Scientist: The surface this nanobody covers on the ribosome hibernation promoting factor is mostly helical, with neighbouring loops, and mixes aromatic side chains with charged ones.

The target sequence is: MNINITSRHFRADEALKSYAETKISRLGKFFDGVVNCDVIFSPDHSKSNGSHKLVEIKLAVYNKILTAQETTDDYFKGIDKAVDKLEMQLKKFKEKLHHE

The starting nanobody is: QVQLQESGGGLVQAGGSLRLSCAASGNTSSIRIMGWYRQAPGKEREFVAGIDTDGIAFYADSVKGRFTISRDNAKNTVYLQMNSLKPEDTAVYYCAVVTYDSTTPGGEFDYWGQGTQVTVSS

The two are predicted to dock like this:
């Protein structure tokens, strides 16, 4: 699986990149159909509650794109939440394949 | 709000091992990630290893396979086992944490220890 990480309007620290890669790679171990992953970190001021850090993760799985977005007060927290959402989507996708 | 105390640094021969410890105190329930950075003379500070509250460890490429990070949640302590040490590992090692209420842009660590010197001789 190829993992591409983009940070917009700031320089992402190696720890943040390494954490994202580690958490996403663990998803790929449970489902071998994942080909590519794009991760975007960006400031997001659309929320009024101080949650201004967007994490967006897009997984290419066979011929589909699975997407999760989380805006939180901490990029590490956003990774955790987005990965949890993608894990749920992958489980549902895997179940569909087994019934077909 | 979080205070960090490192220990375990010292002088070791190349190929040797050291174990660093970092105890956290204060608002430890806010800690999301504990980790280590290092800074060699004349170089920028660089990430070494981190571990989240679920025990998921992550590493810089330069230390993968040689260093192991672990966490004792009951003691609010993180450990760095450093094996197969090289002269290039010589640096001041800093314990650092990310908290739930981080305000730093870029996902940087919020609180830092004073550092412990690791020197690897050939």
């Amino acid at each position: 699986m190829n993992i591409n990480i983009t940070s917009r309007h700031f320089r992402a620290d190696e720890a943040l990149k390494s954490y994202a890669e580690t958490k996403i790679s663990r998803l790929g171990k449970f489902f071998d159909g994942v080909v590519n992953c794009d991760v975007i970190f960006s400031p997001d001021h659309s929320k009024s509650n101080g949650s201004h850090k967007l994490v967006e993760i897009k997984l290419a799985v066979y011929n589909k794109i699975l997407t999760a977005q989380e805006t939180t007060d901490d990029y590490f927290k956003g990774i955790d939440k987005a990965v949890d959402k993608l894990e749920m989507q992958l489980k549902k996708f895997k179940e569909k394949l087994h019934h077909e | 709000q979080v205070q960090l105390q490192e220990s375990g640094g010292g002088l070791v021969q190349a190929g040797g091992s050291l174990r660093l410890s970092c105890a956290a105190s204060g608002n430890t329930s806010s800690i999301r990630i504990m980790g280590w950075y290092r800074q060699a003379p004349g170089k920028e500070r660089e990430f070494v290893a981190g571990i989240d509250t679920d025990g998921i460890a992550f590493y810089a490429d330069s230390v993968k396979g040689r260093f192991t990070i672990s966490r004792d949640n009951a003691k609010n302590t993180v450990y760095l086992q450093m094996n197969s040490l090289k002269p290039e590992d010589t640096a001041v090692y800093y314990c650092a944490v990310v908290t739930y209420d981080s305000t730093t842009p870029g996902g940087e660590f919020d609180y830092w220890g004073q550092g412990t010197q690791v020197t690897v001789s050939s």

Colleague: Every structure and outcome here is computed, with no experiment behind it. Numbering runs sequentially along each chain, without an antibody scheme. At the start, the binder's Phe58 in CDR2 lies against the target's Ala15, Ser18, Tyr19 and Thr22. Its Asp52 pairs with target Lys23, its Arg32 in CDR1 pairs with Asp74 and Asp80, and its Ile33 and Val98 touch Phe76.

Scientist: Does Gly106→Glu, in CDR3, make this a weaker binder?

Colleague: Yes, it is predicted to be weaker. The glycine grazes the target's Phe10, Ala12, Asp13, Leu16 and Tyr75, whereas the glutamate only brushes Lys53. Binder Asp61 gains a backbone hydrogen bond to Glu14, but the added charge finds no firm partner, which may explain the loss. We keep the starting design.

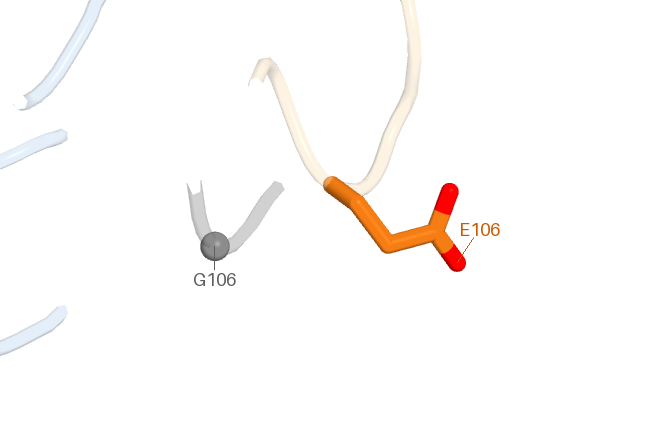
Gly106→Glu with the old binder laid onto the new pose, old side chain gray and new orange; target residues, blue in these close-ups, are too distant to be drawn here. Dashes in these pictures mark polar contacts in a single prediction; a bond that most other predictions lack is treated as absent in the text.

Scientist: Is the Gly107→Ser version a better binder than the running best?

Colleague: Yes, it is the better binder in the prediction. The glycine skims the target's Leu16, Tyr75 and Phe76, and the serine makes no lasting contact. The gains lie elsewhere: binder Phe58 reaches Phe76, Glu108 forms a salt bridge with Lys53, and Asp61 bonds to Glu14, although Thr104 loses its backbone bond to Lys53. Serine is less flexible than glycine, so it may act by reshaping CDR3. It is carried forward.

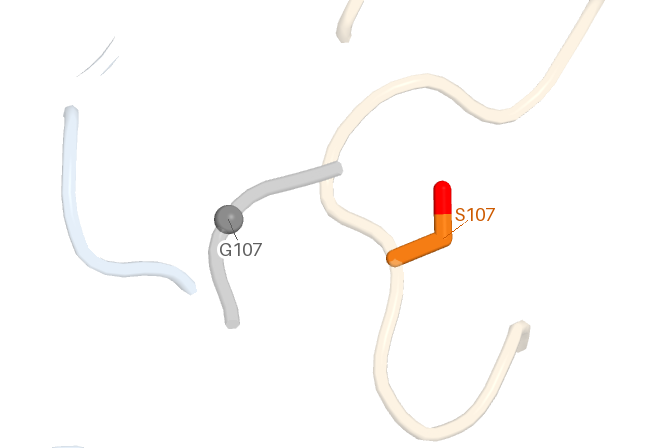
Gly107→Ser with the old binder laid onto the new pose and no target residue near enough to draw.

Scientist: Would ordering Phe58→Leu give me a better binder than I have now?

Colleague: No, the prediction is a far worse one. The phenylalanine rests against the target's Ala15, Ser18, Tyr19 and Phe76, and with leucine the complex cannot be placed reliably. Leucine is hydrophobic too, but presumably cannot replace the broad, flat ring.

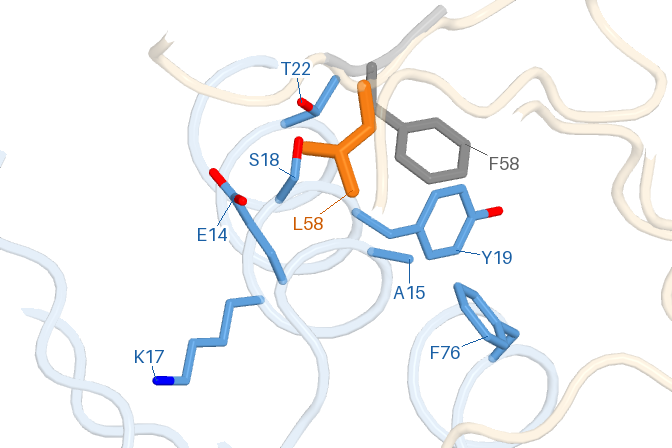
Phe58→Leu laid onto the earlier design's pose, near target Ala15, Ser18, Tyr19, Thr22 and Phe76.

Scientist: Is the binder improved by Phe58→Arg?

Colleague: It appears not; predicted binding worsens greatly. Again no trustworthy pose emerges, so there are no new contacts to inspect. A flexible, charged side chain is probably a poor match for the largely nonpolar patch the ring covers. Phe58 stays.

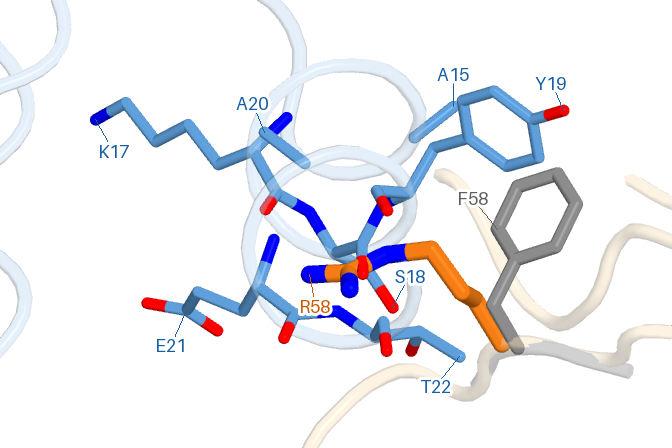
Phe58→Arg laid onto the earlier design's pose, near target Ala15, Ser18, Tyr19 and Thr22.

Scientist: Does Phe109→Asp, in CDR3, weaken binding?

Colleague: Yes, it is expected to be far weaker. This ring touches the target's Ala15 and Phe76, and the aspartate variant has no dependable pose. The likely cost is exchanging hydrophobic contact for a charge that prefers water. We keep Phe109.

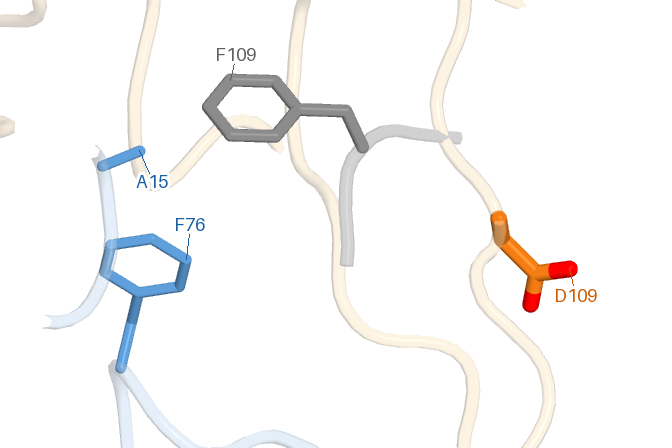
Phe109→Asp laid onto the earlier design's pose, beside target Ala15 and Phe76.

Scientist: Does the Asp52→Ile version bind better than the running best?

Colleague: No, it is modelled as a much poorer binder. The aspartate hydrogen-bonds to the target's Tyr19 and pairs with Lys23, though it also sits near the like-charged Asp80. Isoleucine still touches Tyr19 but makes neither polar bond. Binder Phe58 also loses Phe76, and Glu108 loses Lys53 and Asp74. I infer that position 52 needs a polar group, and the substitution is dropped.

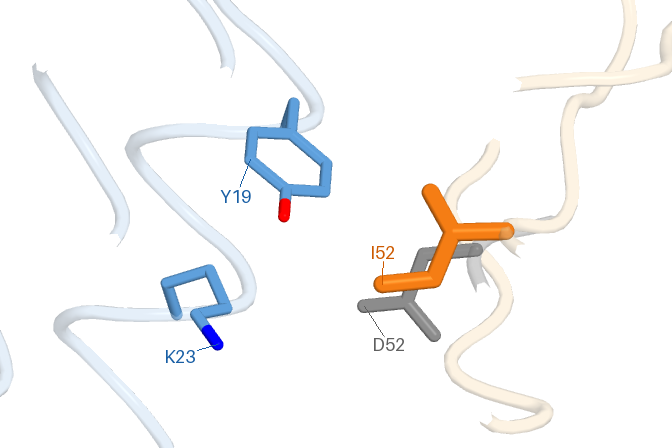
Asp52→Ile with target Tyr19 and Lys23.

Scientist: Would ordering Phe58→Tyr get me a better binder?

Colleague: No, a far worse one by prediction. Tyrosine keeps the target's Ala15, Ser18 and Tyr19 but touches Thr22 in place of Phe76, and binder Glu108 loses a hydrogen bond to the Tyr75 backbone. The hydroxyl may be hard to accommodate, though these modest shifts hardly explain so large a drop. The running best is unchanged.

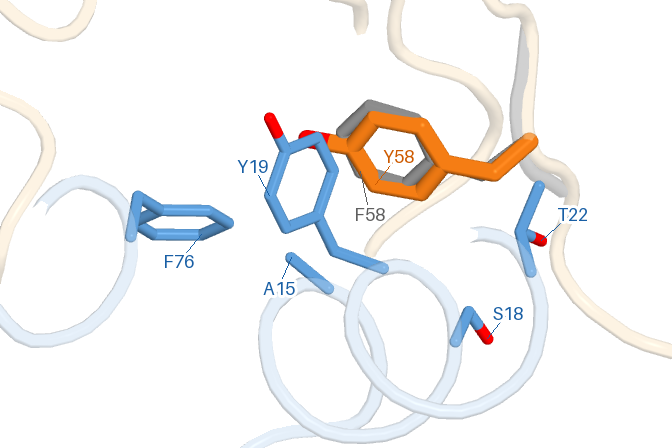
Phe58→Tyr with target Ala15, Ser18, Tyr19, Thr22 and Phe76.

Scientist: Is the binder improved by Asp52→Asn together with Val98→Lys in CDR3?

Colleague: It appears so, in the prediction. Asparagine gives up the salt bridge to the target's Lys23, but keeps the hydrogen bond to Tyr19 and removes the negative charge near Asp80. Lysine touches Phe76 as valine does and adds a salt bridge to Asp74, despite lying near Lys53.

Elsewhere, binder Ser107 meets Leu16 and Thr104 regains Lys53, while Phe58 loses Phe76 and Glu108 leaves both Lys53 and the repelling Asp74. Neither substitution can take sole credit, and both are carried forward.

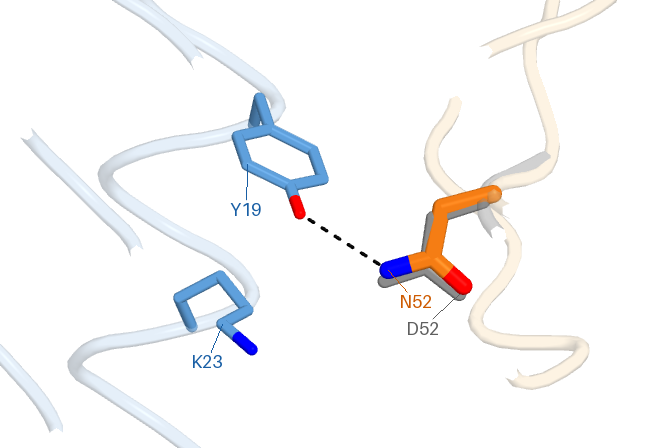
Asp52→Asn with target Tyr19 and Lys23.

Scientist: Does Ser102→Asn, in CDR3, make it a weaker binder?

Colleague: No, predicted binding is about unchanged. Serine only grazes the target's Asp73 and Asp74, while asparagine makes a backbone hydrogen bond with Lys81. Binder Phe58 recovers Phe76, and Lys98 settles against Asp74. Extra contacts evidently need not bring a gain, and Ser102 stays.

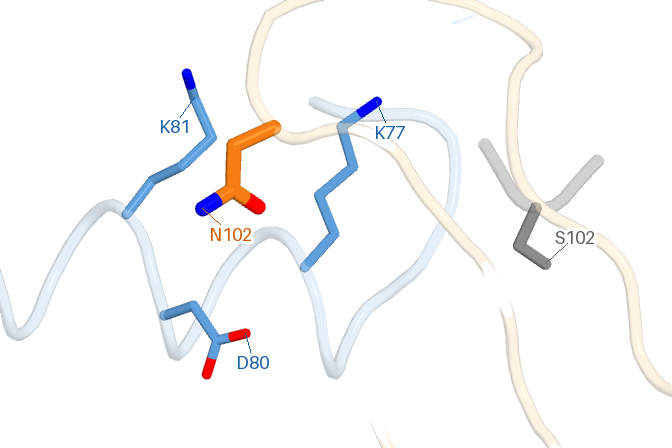
Ser102→Asn with the old binder laid onto the new pose, near target Lys77, Asp80 and Lys81.

Scientist: Is the Arg32→Tyr version better than the running best?

Colleague: Yes, it is computed to bind better. Arginine forms salt bridges with the target's Asp74 and Asp80 and touches Lys77. Tyrosine lies against Phe76 and Lys77 and hydrogen-bonds to their backbone and to Asp80. Binder Tyr100 gains a backbone bond to Lys77, Phe58 reaches Phe76, and Lys98 sits closer against Asp74. With Lys98 already pairing with Asp74, a ring may be more useful here than another positive charge. Tyr32 joins the running best.

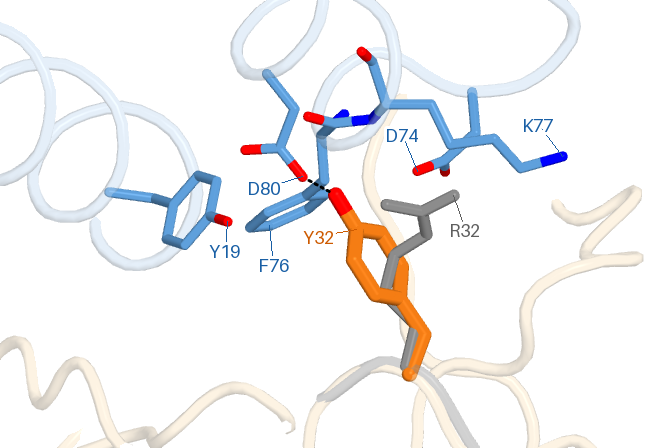
Arg32→Tyr with target Tyr19, Asp74, Phe76, Lys77 and Asp80.

Scientist: On this background, would ordering Phe58→Tyr give me a better binder?

Colleague: No, it is predicted to be worse. This time both rings touch the same target residues: Ala15, Ser18, Tyr19, Thr22 and Phe76. However, binder Glu44 loses its salt bridge to Arg11, and Phe109 loses Phe76. The hydroxyl may nudge the whole binder slightly out of place. We keep phenylalanine.

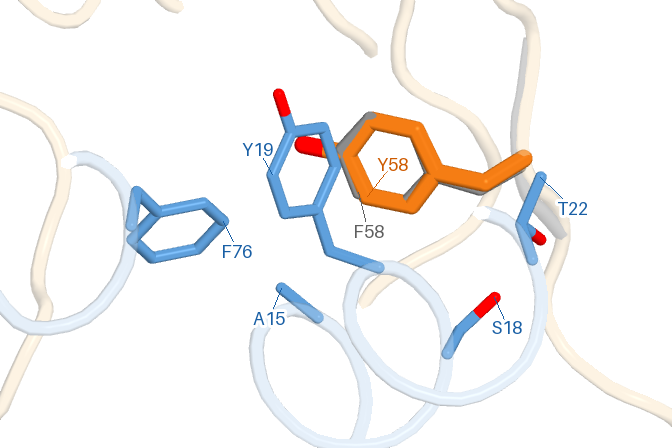
Phe58→Tyr with target Ala15, Ser18, Tyr19, Thr22 and Phe76.

Scientist: Is the binder improved by Tyr32→Met with Ser102→His?

Colleague: It appears not; the prediction hardly changes. Methionine keeps contact with the target's Phe76 and Lys77 without tyrosine's hydrogen bonds, and histidine has no stable partner where serine grazes Asp73 and Asp74. Binder Glu108 meets Phe76 but nears Asp74, Glu44 loses Arg11, and Thr104 and Gly106 lose Lys53. Nonpolar contact may be much of what position 32 supplies, though the paired change leaves that uncertain. Neither is kept.

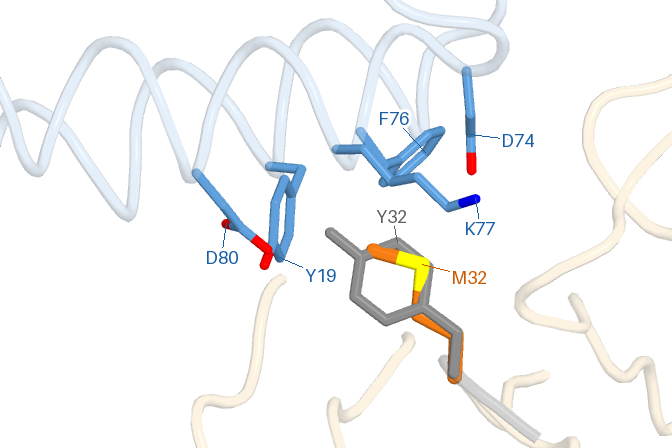
Tyr32→Met with target Tyr19, Asp74, Phe76, Lys77 and Asp80.

Scientist: Does Gly106→Gln weaken it?

Colleague: No, modelled binding stays about level. Glutamine preserves glycine's backbone hydrogen bond to the target's Lys53 and adds contact with Phe10, while binder Ser107 gains Phe76 and Phe109 loses it. There seems to be room for a side chain, so glutamate's trouble may be its charge, although that step uses a different background. Gly106 stays.

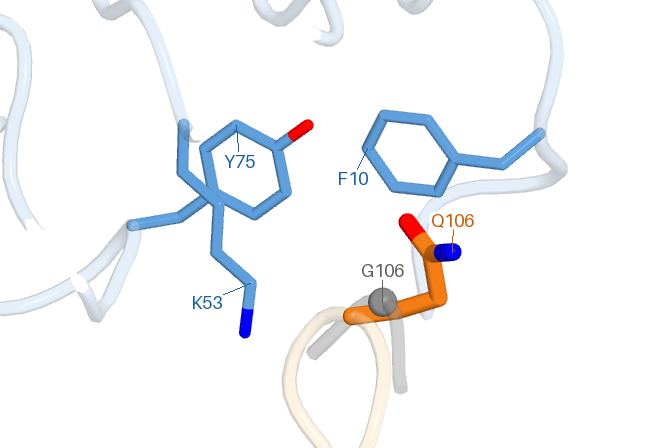
Gly106→Gln with target Phe10, Lys53 and Tyr75.

Scientist: Is the version with Tyr32→His and Phe58→Leu better than the running best?

Colleague: No, it is predicted to be far poorer. Histidine hydrogen-bonds to the target's Tyr19 and Asp80 and touches Phe76, but lacks tyrosine's backbone bonds and its contact with Lys77. Leucine keeps Ser18, Tyr19 and Thr22 while losing Ala15 and Phe76. Binder Ile33 gains Tyr19 and Phe109 gains Ala15, but Glu44 loses Arg11, Tyr59 loses Ser18, and Lys98 fits less closely against Asp74. Leucine's earlier result makes it a suspect, but histidine may contribute too. Both are dropped.

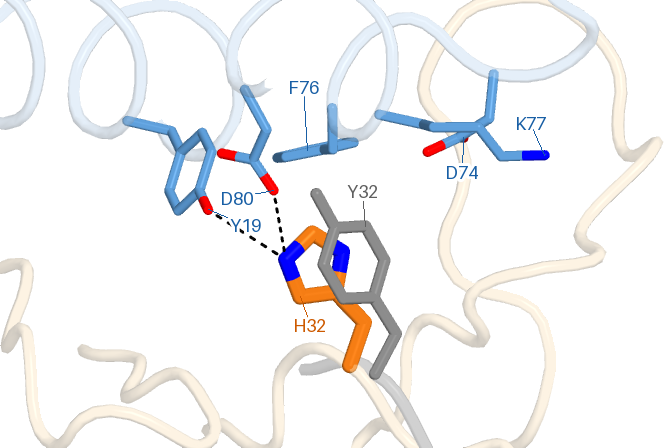
Tyr32→His with target Tyr19, Asp74, Phe76, Lys77 and Asp80.

Scientist: Would ordering Ala57→Thr, in CDR2, give me a better binder?

Colleague: No, an equivalent one is expected. Either residue only skims the target's Thr22, and binder Phe58 loses Phe76 at no evident cost. Position 57 seems peripheral, and alanine stays.

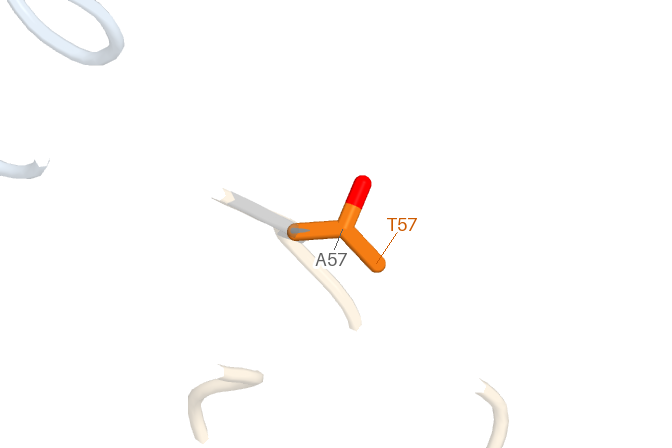
Ala57→Thr, with no target residue near enough to draw.

Scientist: Is the binder improved by Lys98→Ser with Ser107→Gly?

Colleague: It appears not; predicted binding worsens. Serine at 98 only brushes the target's Asp74 and Phe76, so the salt bridge goes. Ser107 by now hydrogen-bonds to Asp13 and touches Leu16, whereas glycine merely grazes Lys53. Binder Glu108 gains Phe76, but Tyr32 loses its close fit to Lys77, and Tyr100 its bond there. Either substitution could be responsible, and neither is kept.

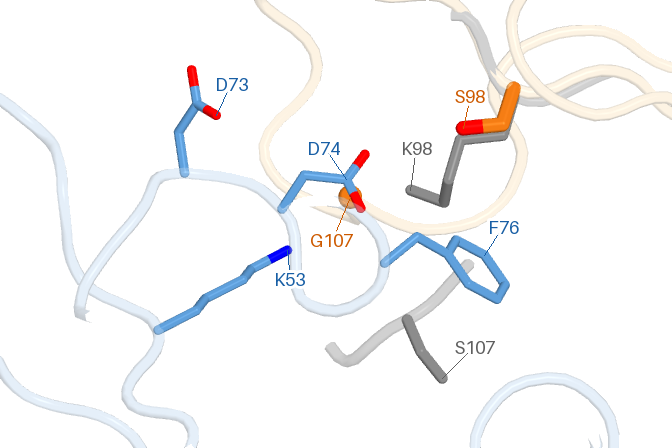
Ser107→Gly and Lys98→Ser with the old binder laid onto the new pose, near target Lys53, Asp73, Asp74 and Phe76.

Scientist: Does Lys98→Gly alone make it weaker?

Colleague: Yes, far weaker in the prediction. Glycine keeps neither the salt bridge to the target's Asp74 nor the contact with Phe76. Binder Tyr32 loosens from Phe76 and Lys77, and Phe58 loses Thr22. Ile56 gains Lys23, and Glu108 pairs with Lys53 but approaches Asp74. Lysine's long chain and charged tip both appear useful, though glycine may also make the base of CDR3 too flexible. Lys98 stays.

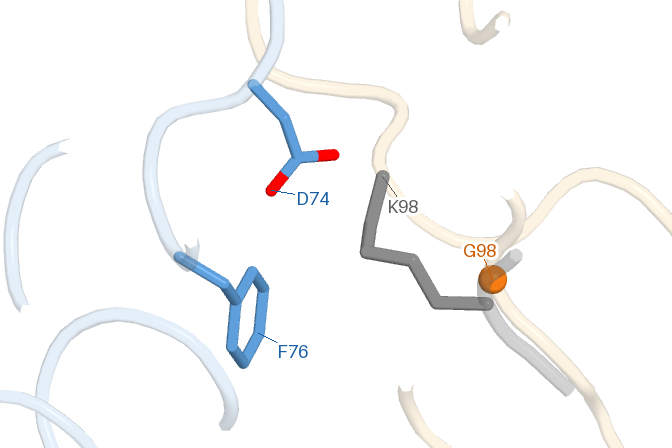
Lys98→Gly with target Asp74 and Phe76.

Scientist: Which design is best overall?

Colleague: The one carrying Arg32→Tyr, Asp52→Asn, Val98→Lys and Gly107→Ser. It is predicted to bind far better than the start, with a confidently modelled interface.

Its sequence is: QVQLQESGGGLVQAGGSLRLSCAASGNTSSIYIMGWYRQAPGKEREFVAGINTDGIAFYADSVKGRFTISRDNAKNTVYLQMNSLKPEDTAVYYCAVKTYDSTTPGSEFDYWGQGTQVTVSS

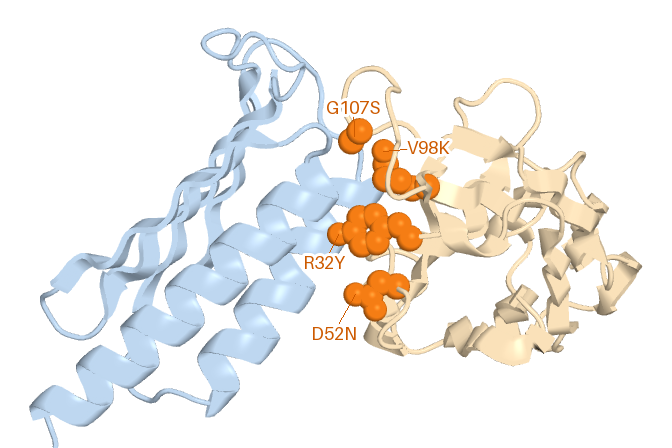
The whole final complex, with the target pale blue, the binder pale orange and side chains that differ from the start as orange spheres.

Scientist: So what does this target want from a binder?

Colleague: The predictions favor covering its Ala15, Tyr19 and Phe76 with hydrophobic side chains, above all phenylalanine at binder position 58, supported by Phe109. Around these, they favor a polar residue at 52 that can hydrogen-bond to Tyr19, lysine at 98 to reach Asp74 and Phe76, tyrosine at 32 against Phe76 and Lys77, and serine over glycine at 107. Positions 57 and 102 look tolerant, with no gain from the changes tried.

They disfavor leucine, arginine and even tyrosine at 58, negative charge at 106 or 109, isoleucine at 52, and stripping away the side chain at 98.